Fitting a minibinder to a putative O-methyltransferase

A protein surface that mixes hydrophobic patches with charged side chains poses a chemical problem: a binder has to cover the patches while leaving each charge with a partner or access to water. Here that surface belongs to a putative O-methyltransferase from Campylobacterales, and the binder is an 82-residue helical miniprotein. All structures and binding outcomes come from computer models, not measurements.

Target sequence: MSKTVFYQPSSGYRYNSDTLFLWDFISKSRVSGNVLDVGSGSGVLGVLLKRDFPKTELHSAEKQEIFQELTKRNSEINGVENRVFSGDFTEIDFGIQFDLIVSNPPFYNPAVIQSKDTVLNTARYSQHLPIDKFFKKVARILKERGRFIFCYDVKEFVNLGIELEKNRLKIERIRFVYPKEEKNSSLIMIETRKGSKSALKVEPPLINFSDEVEEIYKKANTYTLNF

Starting binder: SKEEEKRANKELYEVFRKLGKRLRKELSSPEAKEELDRIMDSEPYGEDFFEFAQKYYPEKERKAVINELFDEQLEVIHRYMN

Computed backbone of the complex, before any changes:
């Protein structure tokens, strides 16, 4: 079986674990049609989805030029077609609407800032996309009955719910991620659907270092080379 | 395997150092040369090199410098995948 290999910088918020958890969460939904990975970074999420769902039309949006190029390179390395849009997500004219929008958006956590901080890392996190503008744009470019699936800091859950409701993005499925069984959740994964009437489903917890997480890593079959 | 990964990462670094030495010859700023020397002696080098390119290259040349690194490292990546 061929490796899926990602070429990434070796610092900062490495999206490997959260991105793989999100990829697994998305994979349990319908993945088809026009797909957009917002804030693609090195392209891990989108590439894995296109690998597993090759009939999709994969698109990516990335503001930083370096990550635009990394997304293209990682797509080429793994033989995946990926249309990369450059710029601020809320201002891009995509020219199409999407069946599925996915994102592991950057979010700022003061407790994590104590590590070494670079100009690049600071610029990335100081460019935090306001949730209200983000969800408004998603709602505008999502097809009727389209899905928006993302993860975020669990502490923002109430604010996320308010802003999703304002934009008529109905939460259909959520899953909480735990660093271990006895700890409070750190991450929430949320699936929404435009125009849905479905009742909310709260899935069982995903507990890090569990057998389930090991199976996620095995299914992902991903390897990272760093620079 | 972990041994293969270590070898690949070492080769990626050596490709970076080779590129760095060539770029150093092209720079006129002593400050830029000194910073590039520091980056070439560090691991990880990637973010520092991106910041270096942003600081010392005009926007239109920045993409070319970054892509030159990616292109030269591509052979190492392909060998690792096989």
């Amino acid at each position: 079986m061929s490796k899926t290999v990602f070429y990434q910088p070796s610092s900062g918020y490495r999206y490997n674990s959260d991105t793989l958890f999100l990829w697994d969460f998305i994979s349990k939904s319908r993945v088809s049609g026009n797909v957009l990975d917002v804030g693609s970074g090195s392209g891990v999420l989108g590439v894995l989805l296109k690998r597993d769902f090759p009939k999709t039309e994969l698109h990516s949006a990335e503001k930083q030029e370096i990550f635009q190029e990394l997304t293209k390179r990682n797509s080429e390395i793994n033989g995946v077609e990926n249309r990369v849009f450059s710029g601020d997500f809320t201002e891009i004219d995509f020219g199409i609407q999407f069946d599925l929008i996915v994102s592991n958006p950057p979010f700022y956590n003061p407790a994590v800032i104590q590590s070494k901080d670079t100009v690049l890392n600071t610029a990335r996190y100081s460019q935090h996309l306001p949730i209200d503008k983000f969800f408004k744009k998603v709602a505008r470019i999502l097809k009727e009955r389209g899905r928006f699936i993302f993860c975020y800091d669990v502490k923002e859950f109430v604010n996320l719910g308010i802003e999703l409701e304002k934009n008529r993005l109905k939460i259909e499925r959520i899953r909480f991620v735990y660093p271990k069984e006895e700890k409070n959740s750190s991450l929430i994964m949320i699936e929404t659907r435009k125009g849905s009437k479905s009742a909310l489903k709260v899935e069982p917890p995903l507990i890090n270092f569990s057998d389930e997480v090991e199976e996620i890593y095995k299914k992902a079959n991903t390897y990272t080379l760093n620079f | 395997s972990k041994e293969e990964e270590k070898r690949a990462n070492k080769e990626l670094y050596e490709v970076f150092r080779k590129l760095g030495k060539r770029l150093r010859k092209e720079l006129s700023s002593p400050e830029a040369k000194e910073e590039l020397d520091r980056i070439m002696d560090s691991e990880p080098y990637g973010e520092d090199f991106f910041e270096f390119a942003q600081k010392y290259y005009p926007e239109k040349e920045r993409k070319a410098v970054i892509n030159e690194l990616f292109d030269e490292q591509l052979e190492v990546i392909h060998r690792y995948m096989n």

Each variant adds two mutations to the parent, the best binder so far, and is compared with it.

The first variant is F70N with D71Y, in the binder's fourth helix. Phe70 rests against target Tyr7, Leu70, Arg73 and Phe227, while Asp71 forms a salt bridge with that arginine. Predicted binding is sharply reduced, and no reliable bound pose emerges. Removing both a well-surrounded ring and a charge pair probably costs too much, though their shares cannot be separated.

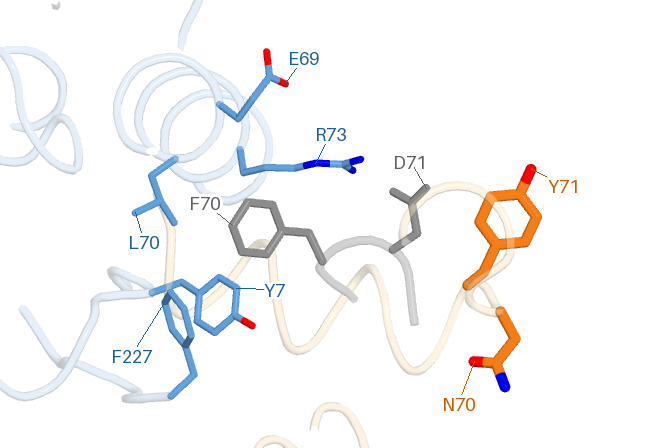
F70N and D71Y, overlaid on the parent's pose near target Tyr7, Leu70, Arg73 and Phe227, with old side chains gray, new ones orange and target residues blue. In every panel, a dashed line is a polar contact in that particular model; some don't hold up in repeat predictions, and the text doesn't count them.

Next come N67E and L74M. Asn67 hydrogen-bonds to target Glu69, and Leu74 grazes target Ile77. Predicted binding is essentially unchanged, so the parent stays. Met74 packs against that isoleucine, but Glu67 faces the like charge of Glu69, and the two effects may cancel.

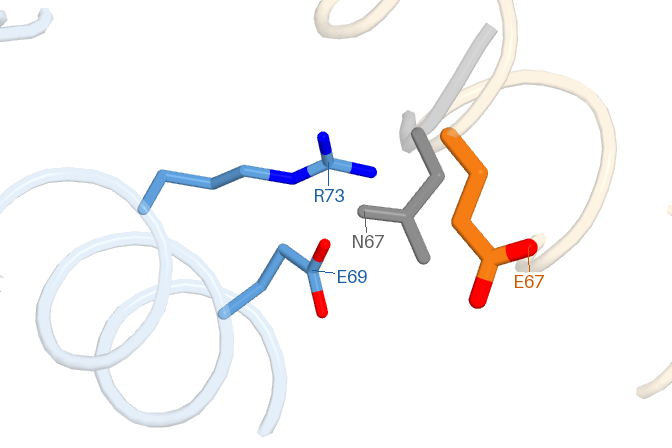
N67E beside target Glu69 and Arg73.

F50S and I77D change two hydrophobic residues. Phe50, in the third helix, touches target Ile66, Leu120 and Phe227, and binder Ile77 meets target Tyr7, Ile77 and Leu225. The variant ranks lower, and its placement is uncertain. Small polar side chains are presumably poor covers for these greasy patches.

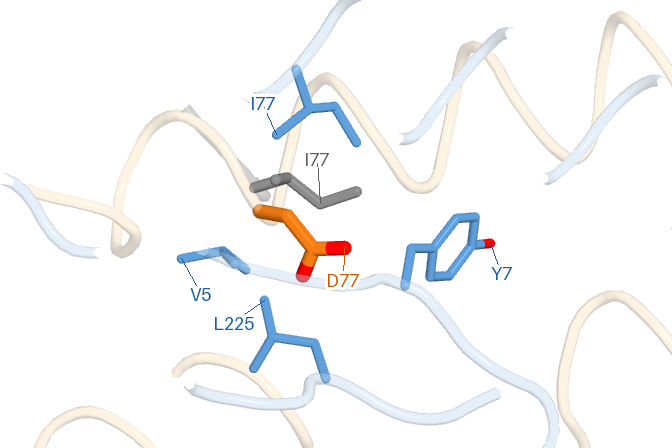
I77D, overlaid on the parent's pose near target Val5, Tyr7, Ile77 and Leu225.

Q73R and H78Q both lie in the fourth helix. Gln73 packs against and hydrogen-bonds to target Tyr7, while His78 has no consistent partner. The calculation favors this variant, which becomes the parent. The new Arg73 only brushes target Tyr7, Asn226 and Phe227, and Gln78 stays free. Binder Gln54 gains a hydrogen bond to target Glu65, but other contacts vanish, leaving no clear explanation.

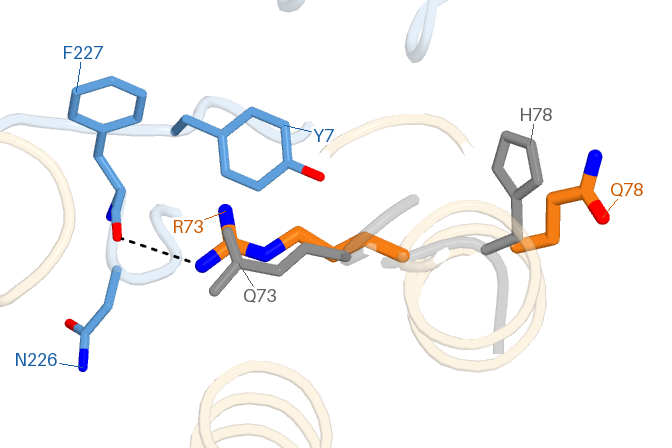
Q73R and H78Q with target Tyr7, Asn226 and Phe227.

E47P is then paired with R73L, which replaces that lightly engaged arginine. Glu47, early in the third helix, lies against target Pro9 and Ile66, hydrogen-bonds to Ser11 and pairs with Arg124. The variant underperforms badly in silico and has no dependable pose. Proline cannot reproduce the glutamate's polar bonds, a plausible cause, although Leu73 may contribute.

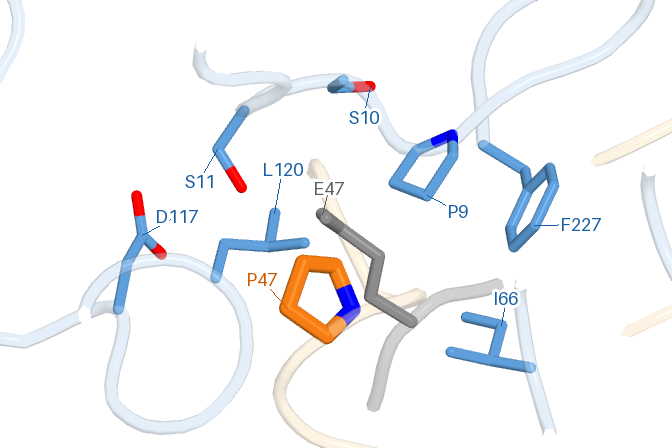
E47P among target Pro9, Ser10, Ser11 and Ile66.

Q54Y and R62K alter two partners of target Glu65, which accepts a hydrogen bond from Gln54 and forms a salt bridge with Arg62. Predicted binding is reduced. Tyr54 keeps the hydrogen bond and adds packing, but Lys62 hardly reaches the glutamate. The lost salt bridge may outweigh what the ring adds.

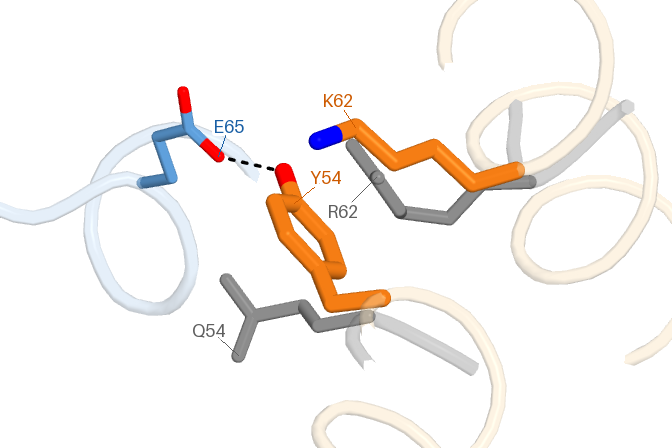
Q54Y and R62K around target Glu65.

F50A and Y80W shrink one aromatic residue and enlarge another. Phe50 now contacts target Glu65, Ile66 and Glu69. Tyr80, near the binder's end, covers target Lys3, Val5, Tyr223 and Leu225, with a backbone hydrogen bond to Lys3. The calculation strongly disfavors the pair. Ala50 reaches only Ile66, while Trp80 keeps its neighbors but loses the hydrogen bond. The larger ring apparently cannot make up for these losses.

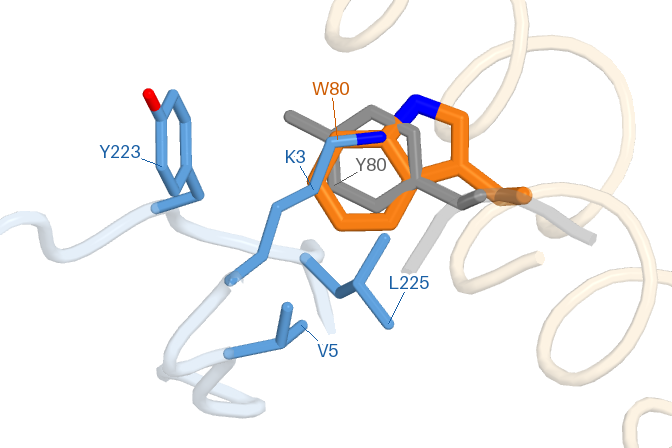
Y80W against target Lys3, Val5, Tyr223 and Leu225.

E47I and R73I put isoleucine in place of the glutamate bonded to target Ser11 and Arg124, and of the arginine skimming the target's C-terminus. The variant ranks far lower, with no trustworthy bound arrangement. Since isoleucine and proline fare alike at position 47, lost polar chemistry seems likelier than a problem peculiar to proline, but both variants also remove binder Arg73.

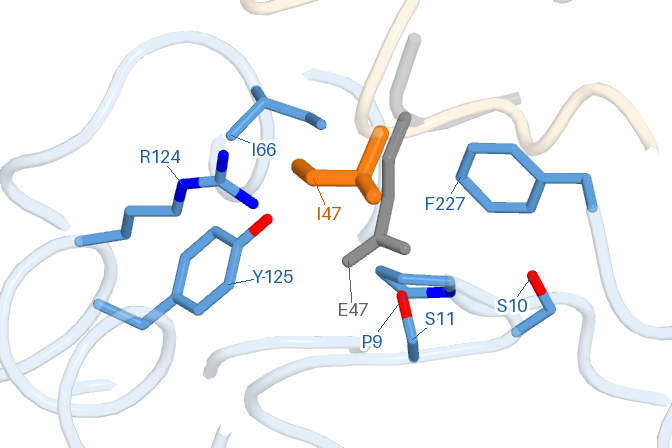
E47I near target Pro9, Ser11, Arg124 and Tyr125.

L12F with E47Q changes a first-helix leucine that touches target Leu225, and swaps the same glutamate for its neutral amide. Predicted binding is greatly reduced. Phe12 adds contact with target Tyr7, whereas Gln47 retains only target Ile66. Binder Arg73 is intact this time, which strengthens the case that the negative charge matters, though the bulk of Phe12 could also hurt.

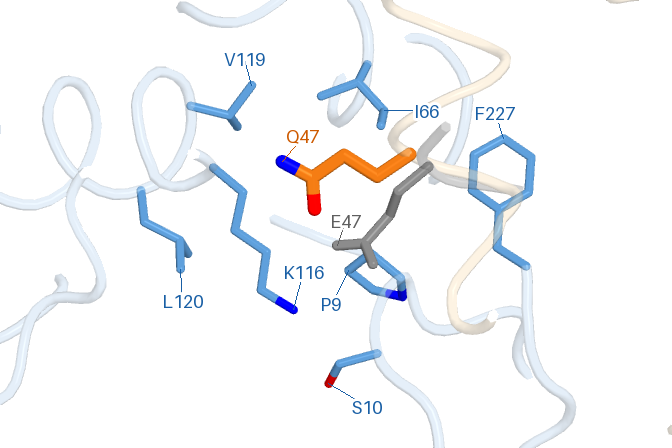
E47Q with target Pro9, Ser10 and Ile66.

L12M and Y45W replace that leucine on target Leu225 and a tyrosine at the fringe of target Asn226 and Phe227. This variant underperforms the parent in silico. Met12 spans target Tyr7 and Leu225, and Trp45 finds no lasting contact. The cause is unclear, but reaching Tyr7 from position 12 again comes without an overall gain.

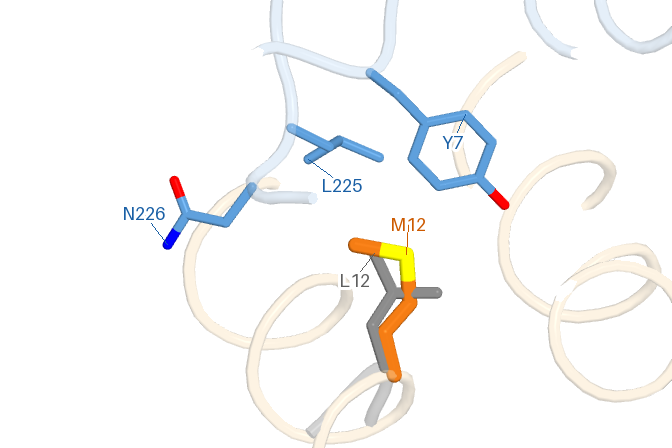
L12M beside target Tyr7, Leu225 and Asn226.

The next mutations are E43P and N67D. Glu43 sits in a loop without a regular target partner, and Asn67 now hydrogen-bonds to target Arg73. Predicted binding is improved, and both are carried forward. Asp67 makes a salt bridge with that arginine, which may outweigh its proximity to target Glu69. Pro43 makes no steady contact but could help by stiffening the loop.

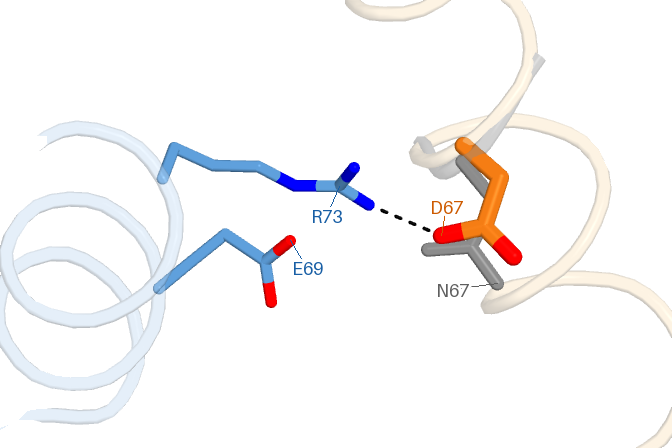
N67D with target Glu69 and Arg73.

D67S and R73E change this salt-bridging aspartate and the binder's own Arg73, which in the new parent hydrogen-bonds to the backbone of target Asn226. The variant is heavily disfavored by the calculation. Ser67 holds target Arg73 by a hydrogen bond alone, and Glu73 turns to target Tyr7. Losing the charge pair, or placing an acid near the target's C-terminus, could explain the drop.

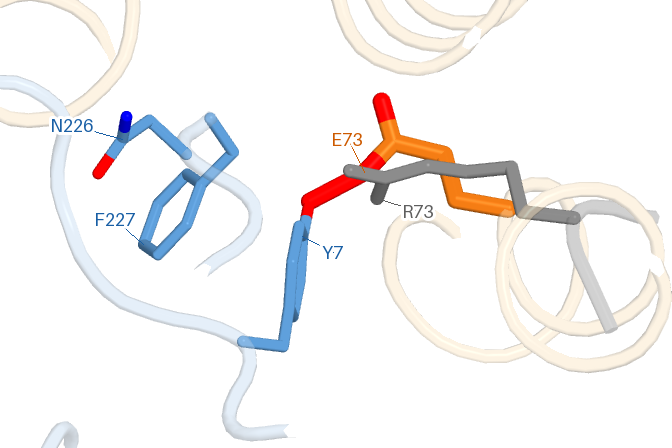
R73E near target Tyr7, Asn226 and Phe227.

P44A comes with M81K. Pro44, in the loop, lightly touches target Ser10. Met81 packs against target Val5, Ile77 and Asn78 and shares a backbone hydrogen bond with Lys3. The variant outperforms its parent in silico and replaces it. Lys81 keeps Val5 and the backbone link, adding hydrogen bonds to Asn78 and the Lys3 backbone. A hydrocarbon stem with a polar tip seems to suit this edge. Ala44 remains marginal, but binder Pro43 and Glu47 gain bonds to target Ser10, so the loop may help too.

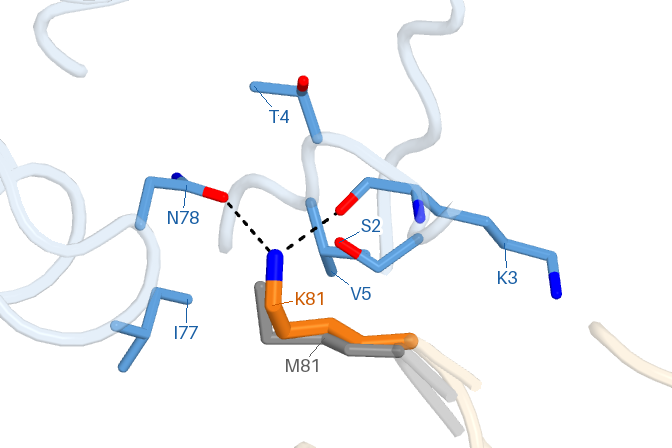
M81K among target Lys3, Val5, Ile77 and Asn78.

N9E and K81L follow. Asn9, in the first helix, lies on target Leu225 and Asn226 and bonds to the latter's backbone, while Lys81 engages target Lys3, Val5 and Asn78. The variant ranks much lower. Glu9 preserves the asparagine's contacts, but Leu81 keeps only Val5, making its missing hydrogen bonds the likelier cause.

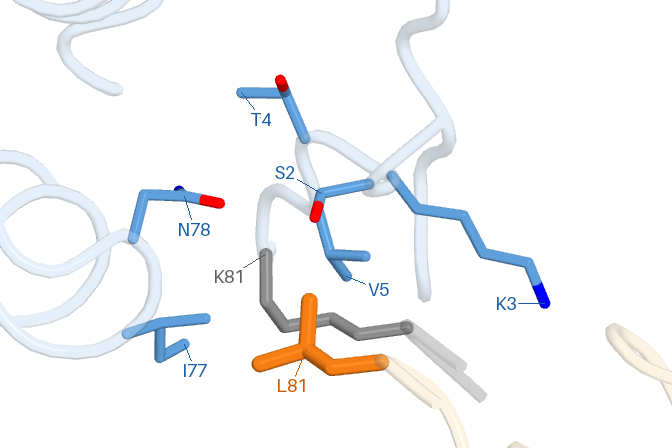
K81L with target Lys3, Val5 and Asn78.

N9D and E75P alter the same asparagine on target Leu225 and Asn226, plus a fourth-helix glutamate with no stable target contact. The calculation finds little difference, and the parent is kept. Asp9 makes the same contacts as asparagine, probably because their shapes match. Pro75 stays off the target, and its apparent tolerance is surprising for a residue that usually disrupts helices.

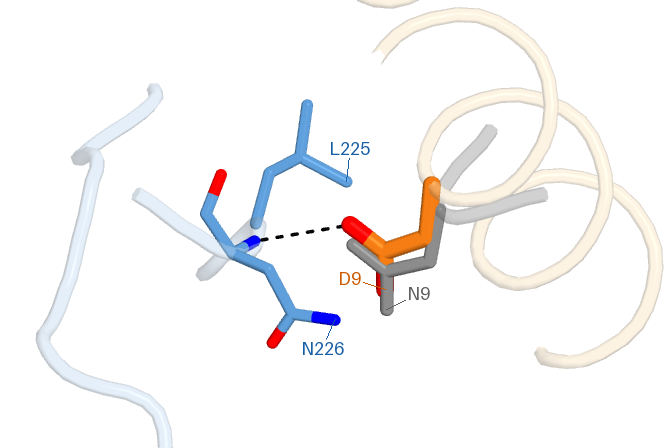
N9D beside target Leu225 and Asn226.

D67L and Y80R replace the aspartate paired with target Arg73 and the tyrosine covering target Lys3, Val5, Tyr223 and Leu225. Predicted binding is steeply reduced, and the binder cannot be placed with confidence. Leucine cannot form the salt bridge, and arginine brings positive charge to a largely hydrophobic patch beside a lysine. Either could be responsible.

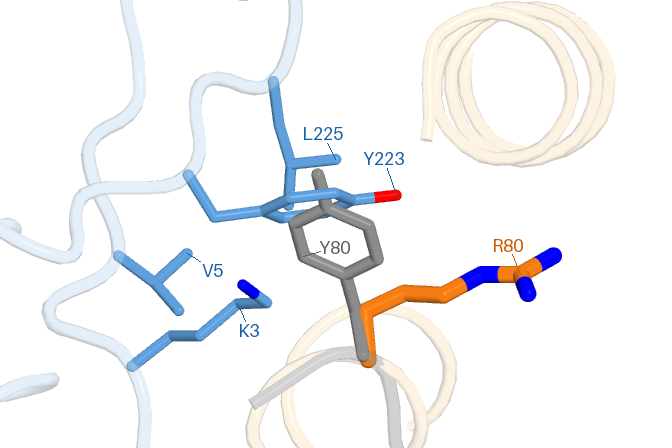
Y80R near target Lys3, Val5, Tyr223 and Leu225.

The best design overall carries E43P, P44A, N67D, Q73R, H78Q and M81K. It ranks far higher than the starting binder, and its interface is predicted with confidence.

Final binder: SKEEEKRANKELYEVFRKLGKRLRKELSSPEAKEELDRIMDSPAYGEDFFEFAQKYYPEKERKAVIDELFDERLEVIQRYKN

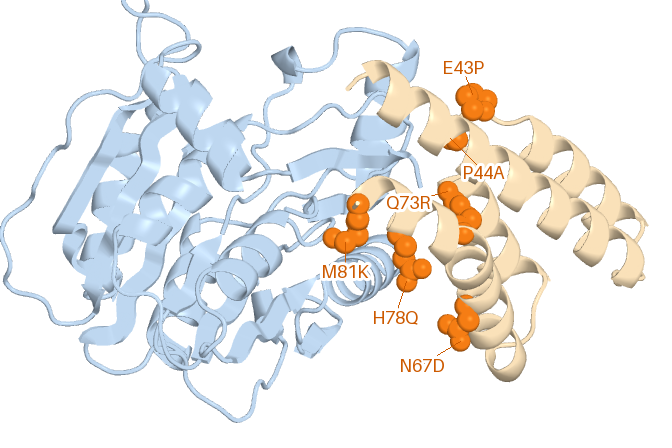
The final complex, with the target pale blue, the binder pale orange and side chains that differ from the start as orange spheres.

For this target, the predictions favor a hydrophobic core bordered by specific polar partners, although paired mutations leave each position's role an inference. The core uses binder Phe70 and Ile77 around target Tyr7, Phe50 against target Ile66 and Phe227, and Leu12 and Tyr80 on target Leu225. At the border, the favored residues are a glutamate at 47 for target Ser10 and Ser11, an aspartate at 67 for target Arg73, and a lysine at 81 for target Lys3 and Asn78. Arginine at binder position 73 accompanies the higher-ranked designs, though it has no firm contact in the final model.

The calculations argue against shrinking the core's aromatic rings, putting charges on its hydrophobic patches, or stripping positions 47, 67 and 81 of their charge and hydrogen bonds. Extra bulk alone shows no predicted benefit in these variants.